# Nanobody mutants against a Polynucleobacter helix-turn-helix protein

The target is a helix-turn-helix protein from Polynucleobacter: MFLTPKPKVVIVILKEVLKAAREERGLRYEELAEAVCLKKWHIKELEEADTFLTFYTMAIKIQAAKRVAIYLGLSEHQFLSTNEEMG

The starting nanobody, numbered sequentially along its chain: EVQLVESGGGLVQPGGSLRLSCAASGFLFYAYYMSWVRQAPGKGLEWIGRIDNGGGTSYNPSLKSLVTISRDNSKNTLYLQMNSLRAEDTATYYCARNSLFNTRLGPEALDYWGQGTTVTVSS

This is the structural model for those sequences.
Amino acid sequence: MFLTPKPKVVIVILKEVLKAAREERGLRYEELAEAVCLKKWHIKELEEADTFLTFYTMAIKIQAAKRVAIYLGLSEHQFLSTNEEMG
Amino acid sequence: EVQLVESGGGLVQPGGSLRLSCAASGFLFYAYYMSWVRQAPGKGLEWIGRIDNGGGTSYNPSLKSLVTISRDNSKNTLYLQMNSLRAEDTATYYCARNSLFNTRLGPEALDYWGQGTTVTVSS
């Protein structure tokens, strides 16, 4: 029996699903940010960046994405994906 | 200006296969679940299946063995592969986009529809 490397699970925010949902609701960055108690640059980052820039950690960014997605009416599997990173 | 344009329909013999295509434009295609629906002449709508934005599929149980839905997000294109076609598969086939905000299976969740492409299965 061979030992295999343990895969790392990485949570990925599907940025363009968040963008599509905000646009379908007709919301500007500022309006959405106010509704979820964030700044407009947080919303812009959630829709445009692959890492964390204006959030302190990726975990904080993911929680912000969840809060935004709940407000917009998305289910978690629509905007979050899991990838296995090879080491 | 969401647009969905189906193609690939036509006449096919019983037992044959056919692949339909749906070209999508005017929206962020890969953000949306997509579905196929058909309507036989004089009949109601029959939901065929749905594909999520990551490629996971759900099918009408009565059609599951006959159809395969796939998508190519780089080409903004949805596909329906049909095999072992029978005369009762004669219908207009519609490509449709699922609403982001209704994840139910079935036609109630579809917000934009194409014009359809006609498939005729006949000797």

Every structure and binding outcome described here is computed rather than measured.

## p.Tyr30Ser

Q: What does p.Tyr30Ser do in the binder's CDR1?

A: Predicted affinity is lower than for the starting design, which is kept. A small hydroxyl side chain replaces an aromatic one, but neither design docks reliably, so contacts cannot explain the difference.

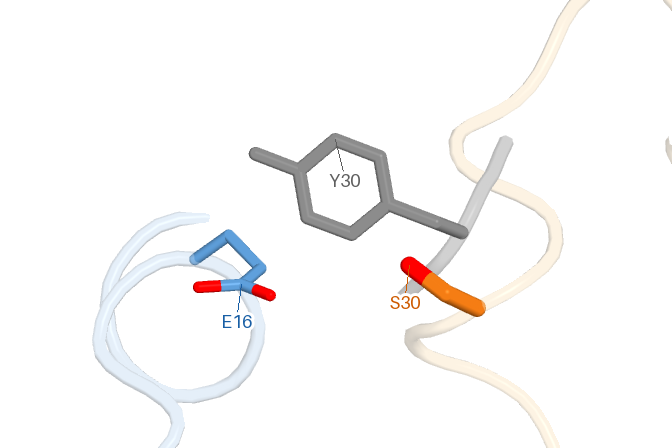
The p.Tyr30Ser site with target Glu16, showing the old side chain in gray, the new one in orange and the target in blue. Dashes in these pictures mark polar contacts in a single prediction; only those that persist from model to model count as bonds in the text.

## p.Asp52Glu

Q: How does a longer acid in CDR2, p.Asp52Glu, fare?

A: It is predicted to boost binding greatly, and this mutant becomes the best design so far. The binder previously had no dependable placement, and now its Glu52 hydrogen-bonds to target His77. The extra methylene plausibly brings the carboxylate within reach of the histidine.

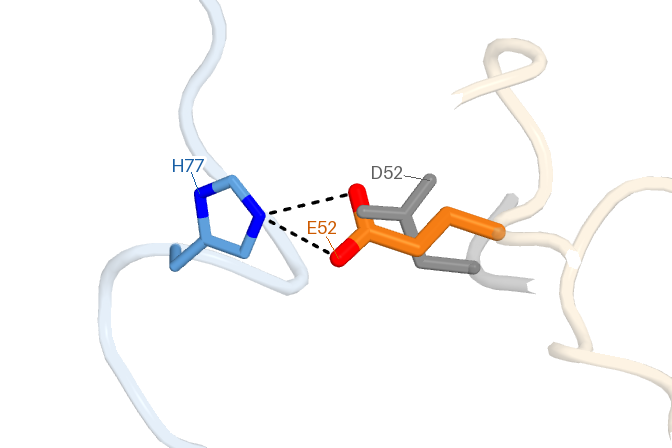
The p.Asp52Glu site with target His77.

## p.Thr103Pro

Q: What follows from p.Thr103Pro in CDR3?

A: The mutant is far inferior by the score, so the binder keeps Thr103. The threonine rests against target Gln78, whereas the proline mutant has no clear binding position. Proline restricts the backbone and lacks an amide hydrogen, which may distort the loop.

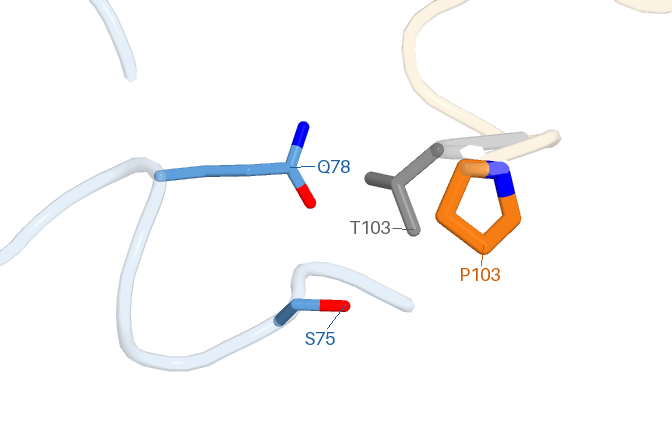
The p.Thr103Pro mutant laid onto the earlier pose, with target Ser75 and Gln78.

## p.Phe101Gln

Q: How does a polar amide in CDR3, p.Phe101Gln, compare?

A: Predicted affinity is much lower, and the mutation is dropped. Binder Phe101 lies against target Ala21, Glu24, Arg25, Gly73 and Leu74, spanning a helix and a loop. With glutamine the docking becomes uncertain, perhaps because a flexible amide cannot replace the ring's broad nonpolar face.

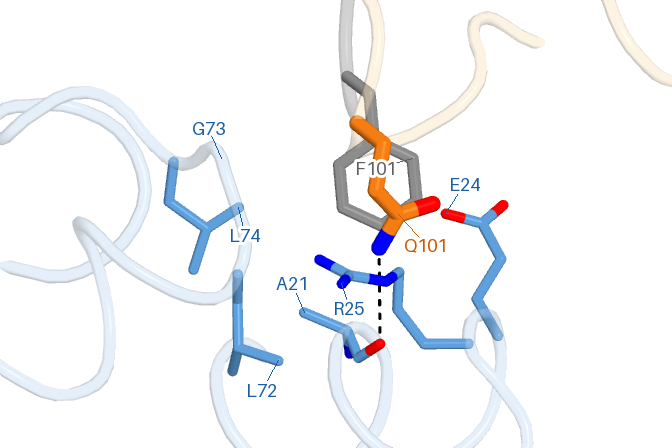
The p.Phe101Gln site with target Ala21, Glu24, Arg25 and Leu72 to Leu74.

## p.Tyr32Thr

Q: What is the effect of p.Tyr32Thr in CDR1?

A: It is predicted to be very harmful and is set aside. Binder Tyr32 contacts target Ala20 and hydrogen-bonds to target Glu24, while the mutant yields no convincing complex. Threonine retains a hydroxyl but is probably too short to do both jobs.

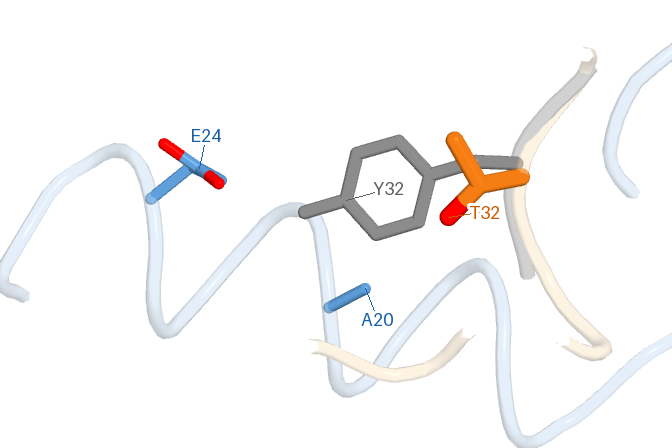
The p.Tyr32Thr mutant laid onto the earlier pose, with target Ala20 and Glu24.

## p.Leu28Arg and p.Leu100Ile

Q: What happens when p.Leu28Arg in CDR1 accompanies p.Leu100Ile in CDR3?

A: The pair is predicted to diminish binding sharply, so both leucines stay. Binder Leu28 touches target Lys19 and Ala20. Binder Leu100 covers target Ala20 and Ala21 and makes a backbone hydrogen bond to target Gln78. The mutant cannot be placed reliably. A positive charge near the lysine or altered branching against the alanines could be responsible.

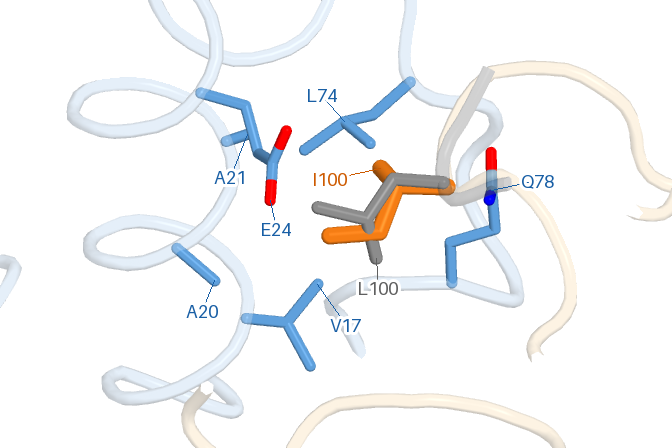
The p.Leu100Ile site with target residues including Ala20, Ala21 and Gln78.

## p.Ala31Gln and p.Tyr33Met

Q: How do p.Ala31Gln and p.Tyr33Met fare together in CDR1?

A: By the score the mutant is far inferior, and neither mutation is kept. Binder Ala31 sits against target Val17, and binder Tyr33 only grazes target His77 and Gln78. No dependable pose remains after the changes. Glutamine may crowd the alanine's space, but its effect is not isolated.

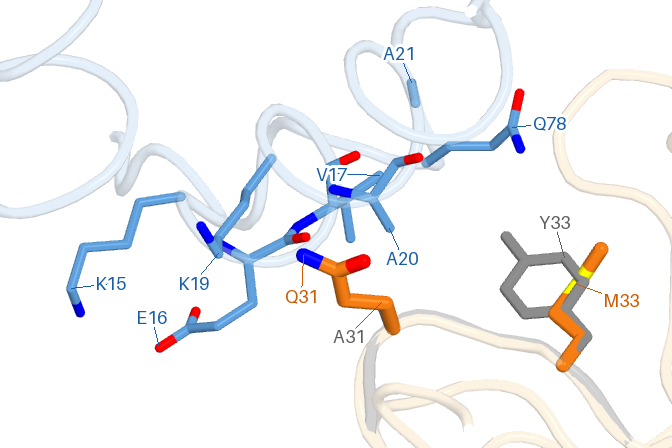
The p.Ala31Gln and p.Tyr33Met mutant laid onto the earlier pose, with target residues including Val17 and Gln78.

## p.Leu28Val and p.Thr103Leu

Q: What comes of p.Leu28Val in CDR1 with p.Thr103Leu in CDR3?

A: The pair is predicted to be harmless but offers no clear gain, so the best design so far stands. Binder position 28 shifts from target Lys19 and Ala20 to Glu16, and binder Leu103 meets target Gln78 as threonine did. Elsewhere, binder Tyr33 replaces Glu52 in hydrogen-bonding to target His77, and binder Tyr30 loses contact with target Glu16. These changes may roughly cancel.

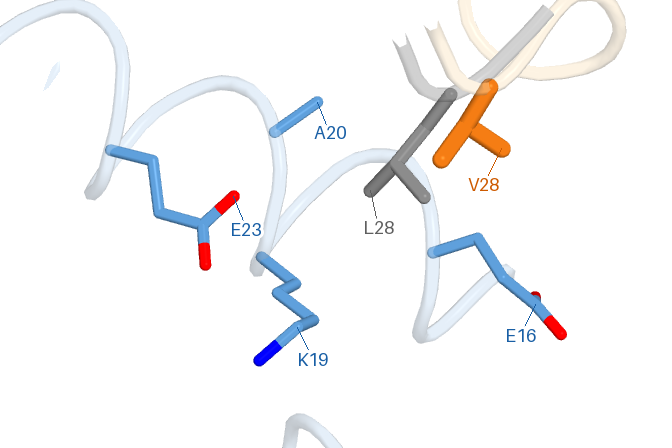
The p.Leu28Val site with target Glu16, Lys19, Ala20 and Glu23.

## p.Glu52Lys

Q: What does a charge reversal in CDR2, p.Glu52Lys, do?

A: It gives much lower predicted affinity, and the binder retains Glu52. The glutamate hydrogen-bonds to target His77, whereas the lysine mutant has no settled placement. Lysine's charged amine cannot accept a hydrogen bond, which suggests that this site needs an acceptor as well as reach.

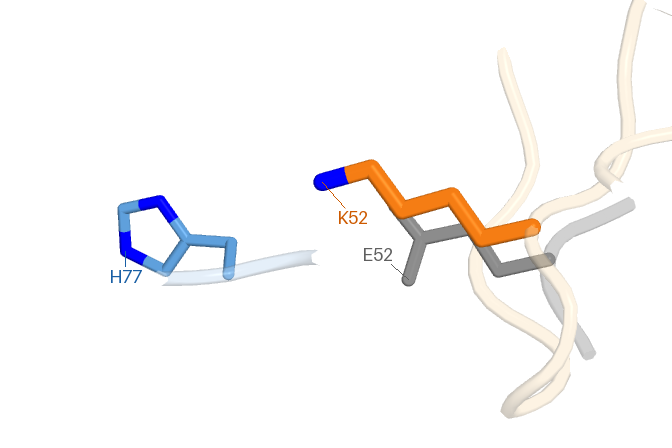
The p.Glu52Lys site with target His77.

## p.Phe101Asp

Q: How does CDR3 respond to p.Phe101Asp?

A: The mutation is predicted to be highly harmful and is discarded. The ring's packing across the target's helix and loop gives way to uncertain docking. Aspartate offers little nonpolar surface and may be costly to bury beside target Glu24.

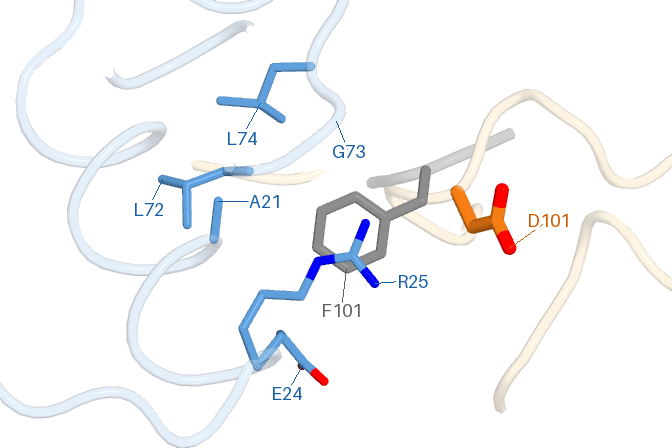
The p.Phe101Asp mutant laid onto the earlier pose, with target Ala21, Glu24, Arg25 and Leu72 to Leu74.

## p.Tyr32Met and p.Tyr33Phe

Q: What if p.Tyr32Met and p.Tyr33Phe replace neighboring CDR1 tyrosines?

A: Predicted affinity is far lower, so both tyrosines remain. The mutant has no trustworthy pose. Methionine cannot reproduce the hydroxyl bond from binder Tyr32 to target Glu24, which may matter more than binder Tyr33's faint contact with target His77 and Gln78, though neither mutation is tested alone.

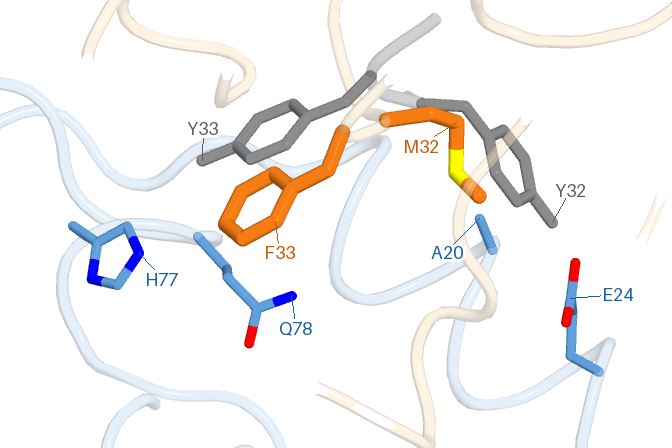
The p.Tyr32Met and p.Tyr33Phe sites with target Ala20, Glu24, His77 and Gln78.

## p.Leu28Thr and p.Tyr30Ser

Q: What if p.Leu28Thr and p.Tyr30Ser put small polar residues in CDR1?

A: The mutant is superior by the score and becomes the best design so far. Binder Thr28 contacts target Glu16, where leucine met target Lys19 and Ala20. Binder Ser30 hydrogen-bonds to that same glutamate, which tyrosine only leaned against. Short hydroxyl side chains plausibly suit this acid in the present pose. Because p.Tyr30Ser alone is unfavorable in the starting design, any benefit from it seems to depend on binder Thr28 or Glu52.

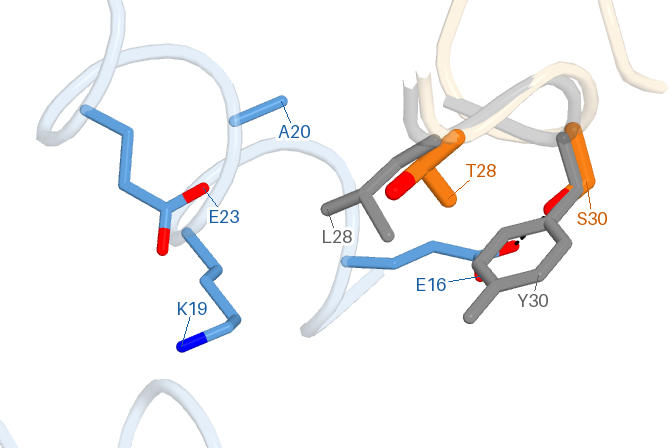
The p.Leu28Thr and p.Tyr30Ser sites with target Glu16, Lys19, Ala20 and Glu23.

## p.Leu100Thr and p.Phe101Asp

Q: How do p.Leu100Thr and p.Phe101Asp act together in CDR3?

A: They are predicted to diminish binding greatly and are not carried forward. Binder Leu100 and Phe101 cover a patch including target Ala20, Ala21, Leu72 and Leu74, and their polar replacements leave the complex poorly defined. Aspartate alone already causes a large setback, so threonine's share is unknown.

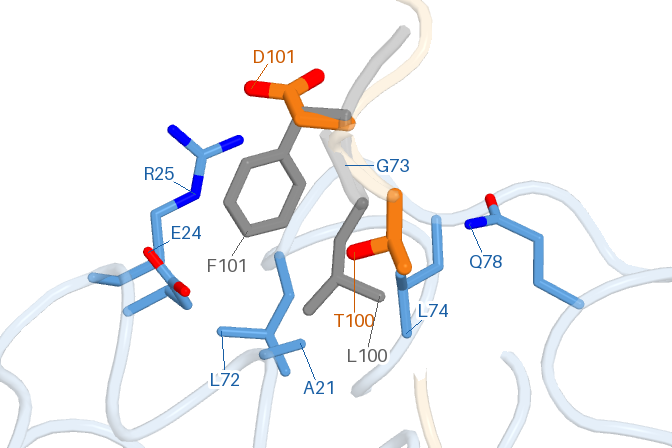
The p.Leu100Thr and p.Phe101Asp mutant laid onto the earlier pose, with target residues including Ala21, Leu74 and Gln78.

## p.Phe101Leu

Q: What does an aliphatic side chain, p.Phe101Leu, do in CDR3?

A: This mutant is far inferior by the score, so the binder keeps Phe101. The ring fits between target Ala21, Glu24, Arg25 and Leu72 to Leu74, but leucine gives no reliable arrangement. Hydrophobicity alone appears insufficient, and the ring's size and flatness probably matter.

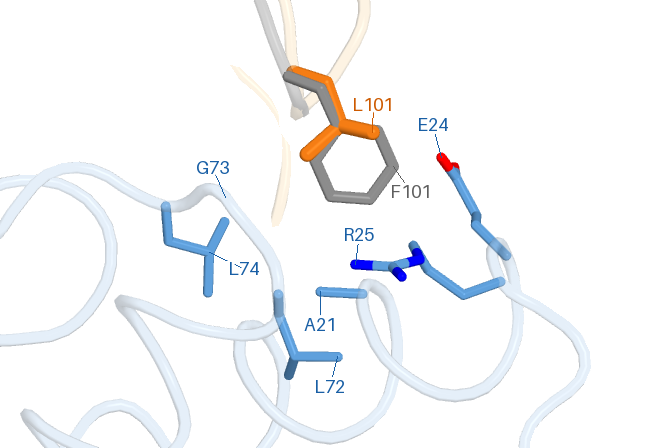
The p.Phe101Leu site with target Ala21, Glu24, Arg25 and Leu72 to Leu74.

## p.Gly54Val

Q: What results from adding a side chain in CDR2 with p.Gly54Val?

A: The mutation is predicted to be helpful and joins the best design so far. Binder Gly54 has no consistent target contact, while valine just brushes target Leu14 in a loop. So light a touch hardly explains the gain, and a stiffer CDR2 may contribute.

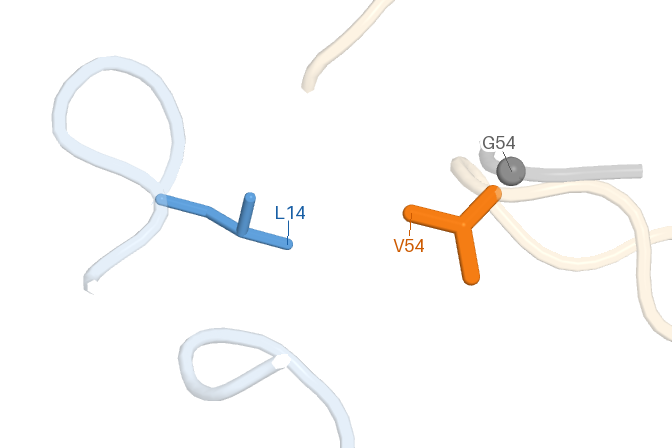
The p.Gly54Val site with target Leu14.

## p.Tyr32Ile and p.Phe101Lys

Q: How does p.Tyr32Ile in CDR1 combine with p.Phe101Lys in CDR3?

A: Predicted affinity is much lower, and neither mutation is adopted. Isoleucine lacks the hydroxyl that binder Tyr32 offers target Glu24, and lysine puts a positive charge where the phenyl ring lay beside target Arg25. Either change could account for the mutant's uncertain docking.

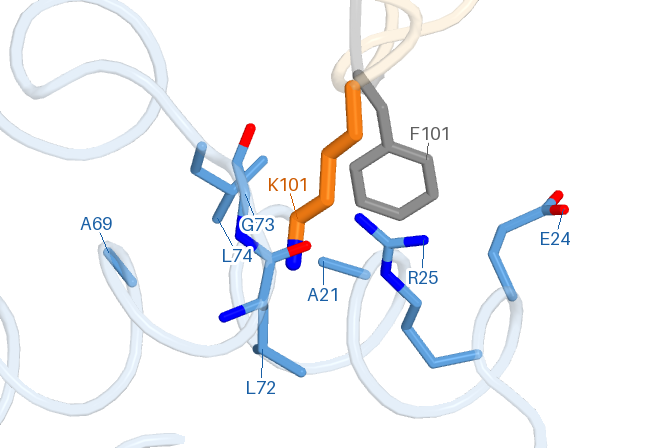
The p.Phe101Lys site laid onto the earlier pose, with target residues including Ala21, Glu24, Arg25 and Leu74.

## What this target wants from a binder

The overall best design carries p.Leu28Thr, p.Tyr30Ser, p.Asp52Glu and p.Gly54Val. Its predicted affinity is far higher than the starting design's, and its interface is modelled with moderate confidence.

Its sequence is: EVQLVESGGGLVQPGGSLRLSCAASGFTFSAYYMSWVRQAPGKGLEWIGRIENVGGTSYNPSLKSLVTISRDNSKNTLYLQMNSLRAEDTATYYCARNSLFNTRLGPEALDYWGQGTTVTVSS

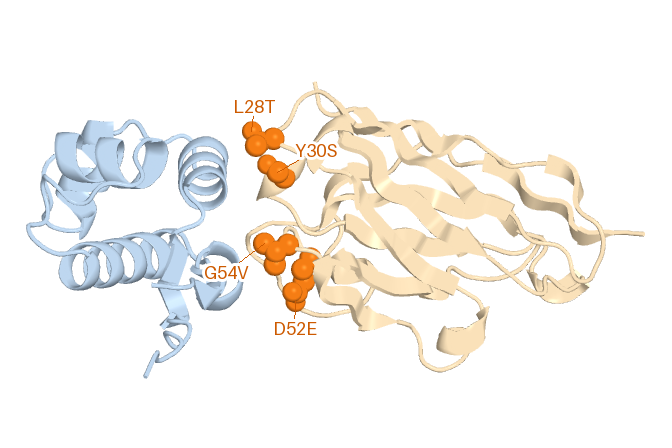
The final complex, with the target pale blue, the binder pale orange and side chains that differ from the start as orange spheres.

In the binder's CDR3, the predictions favor aromatic Phe101 between the target's helix and loop, since every replacement tried fares far worse. Beside it, nonpolar Leu100 covers target Ala20 and Ala21, and Thr103 meets target Gln78. Binder Arg97, never varied, forms a salt bridge with target Glu24.

In CDR1, they favor Tyr32, whose ring and hydroxyl suit target Ala20 and Glu24. Small Ala31 fits against target Glu16 and Val17, while binder Thr28 and Ser30 are supported only as a pair.

In CDR2, they favor the long acid Glu52 for target His77, along with valine at binder position 54. Binder Asn53, also never varied, hydrogen-bonds to the backbone of target Gln78.

The predictions argue against removing the binder's rings at positions 32 and 101, shortening the acid or reversing its charge at 52, and placing proline at 103.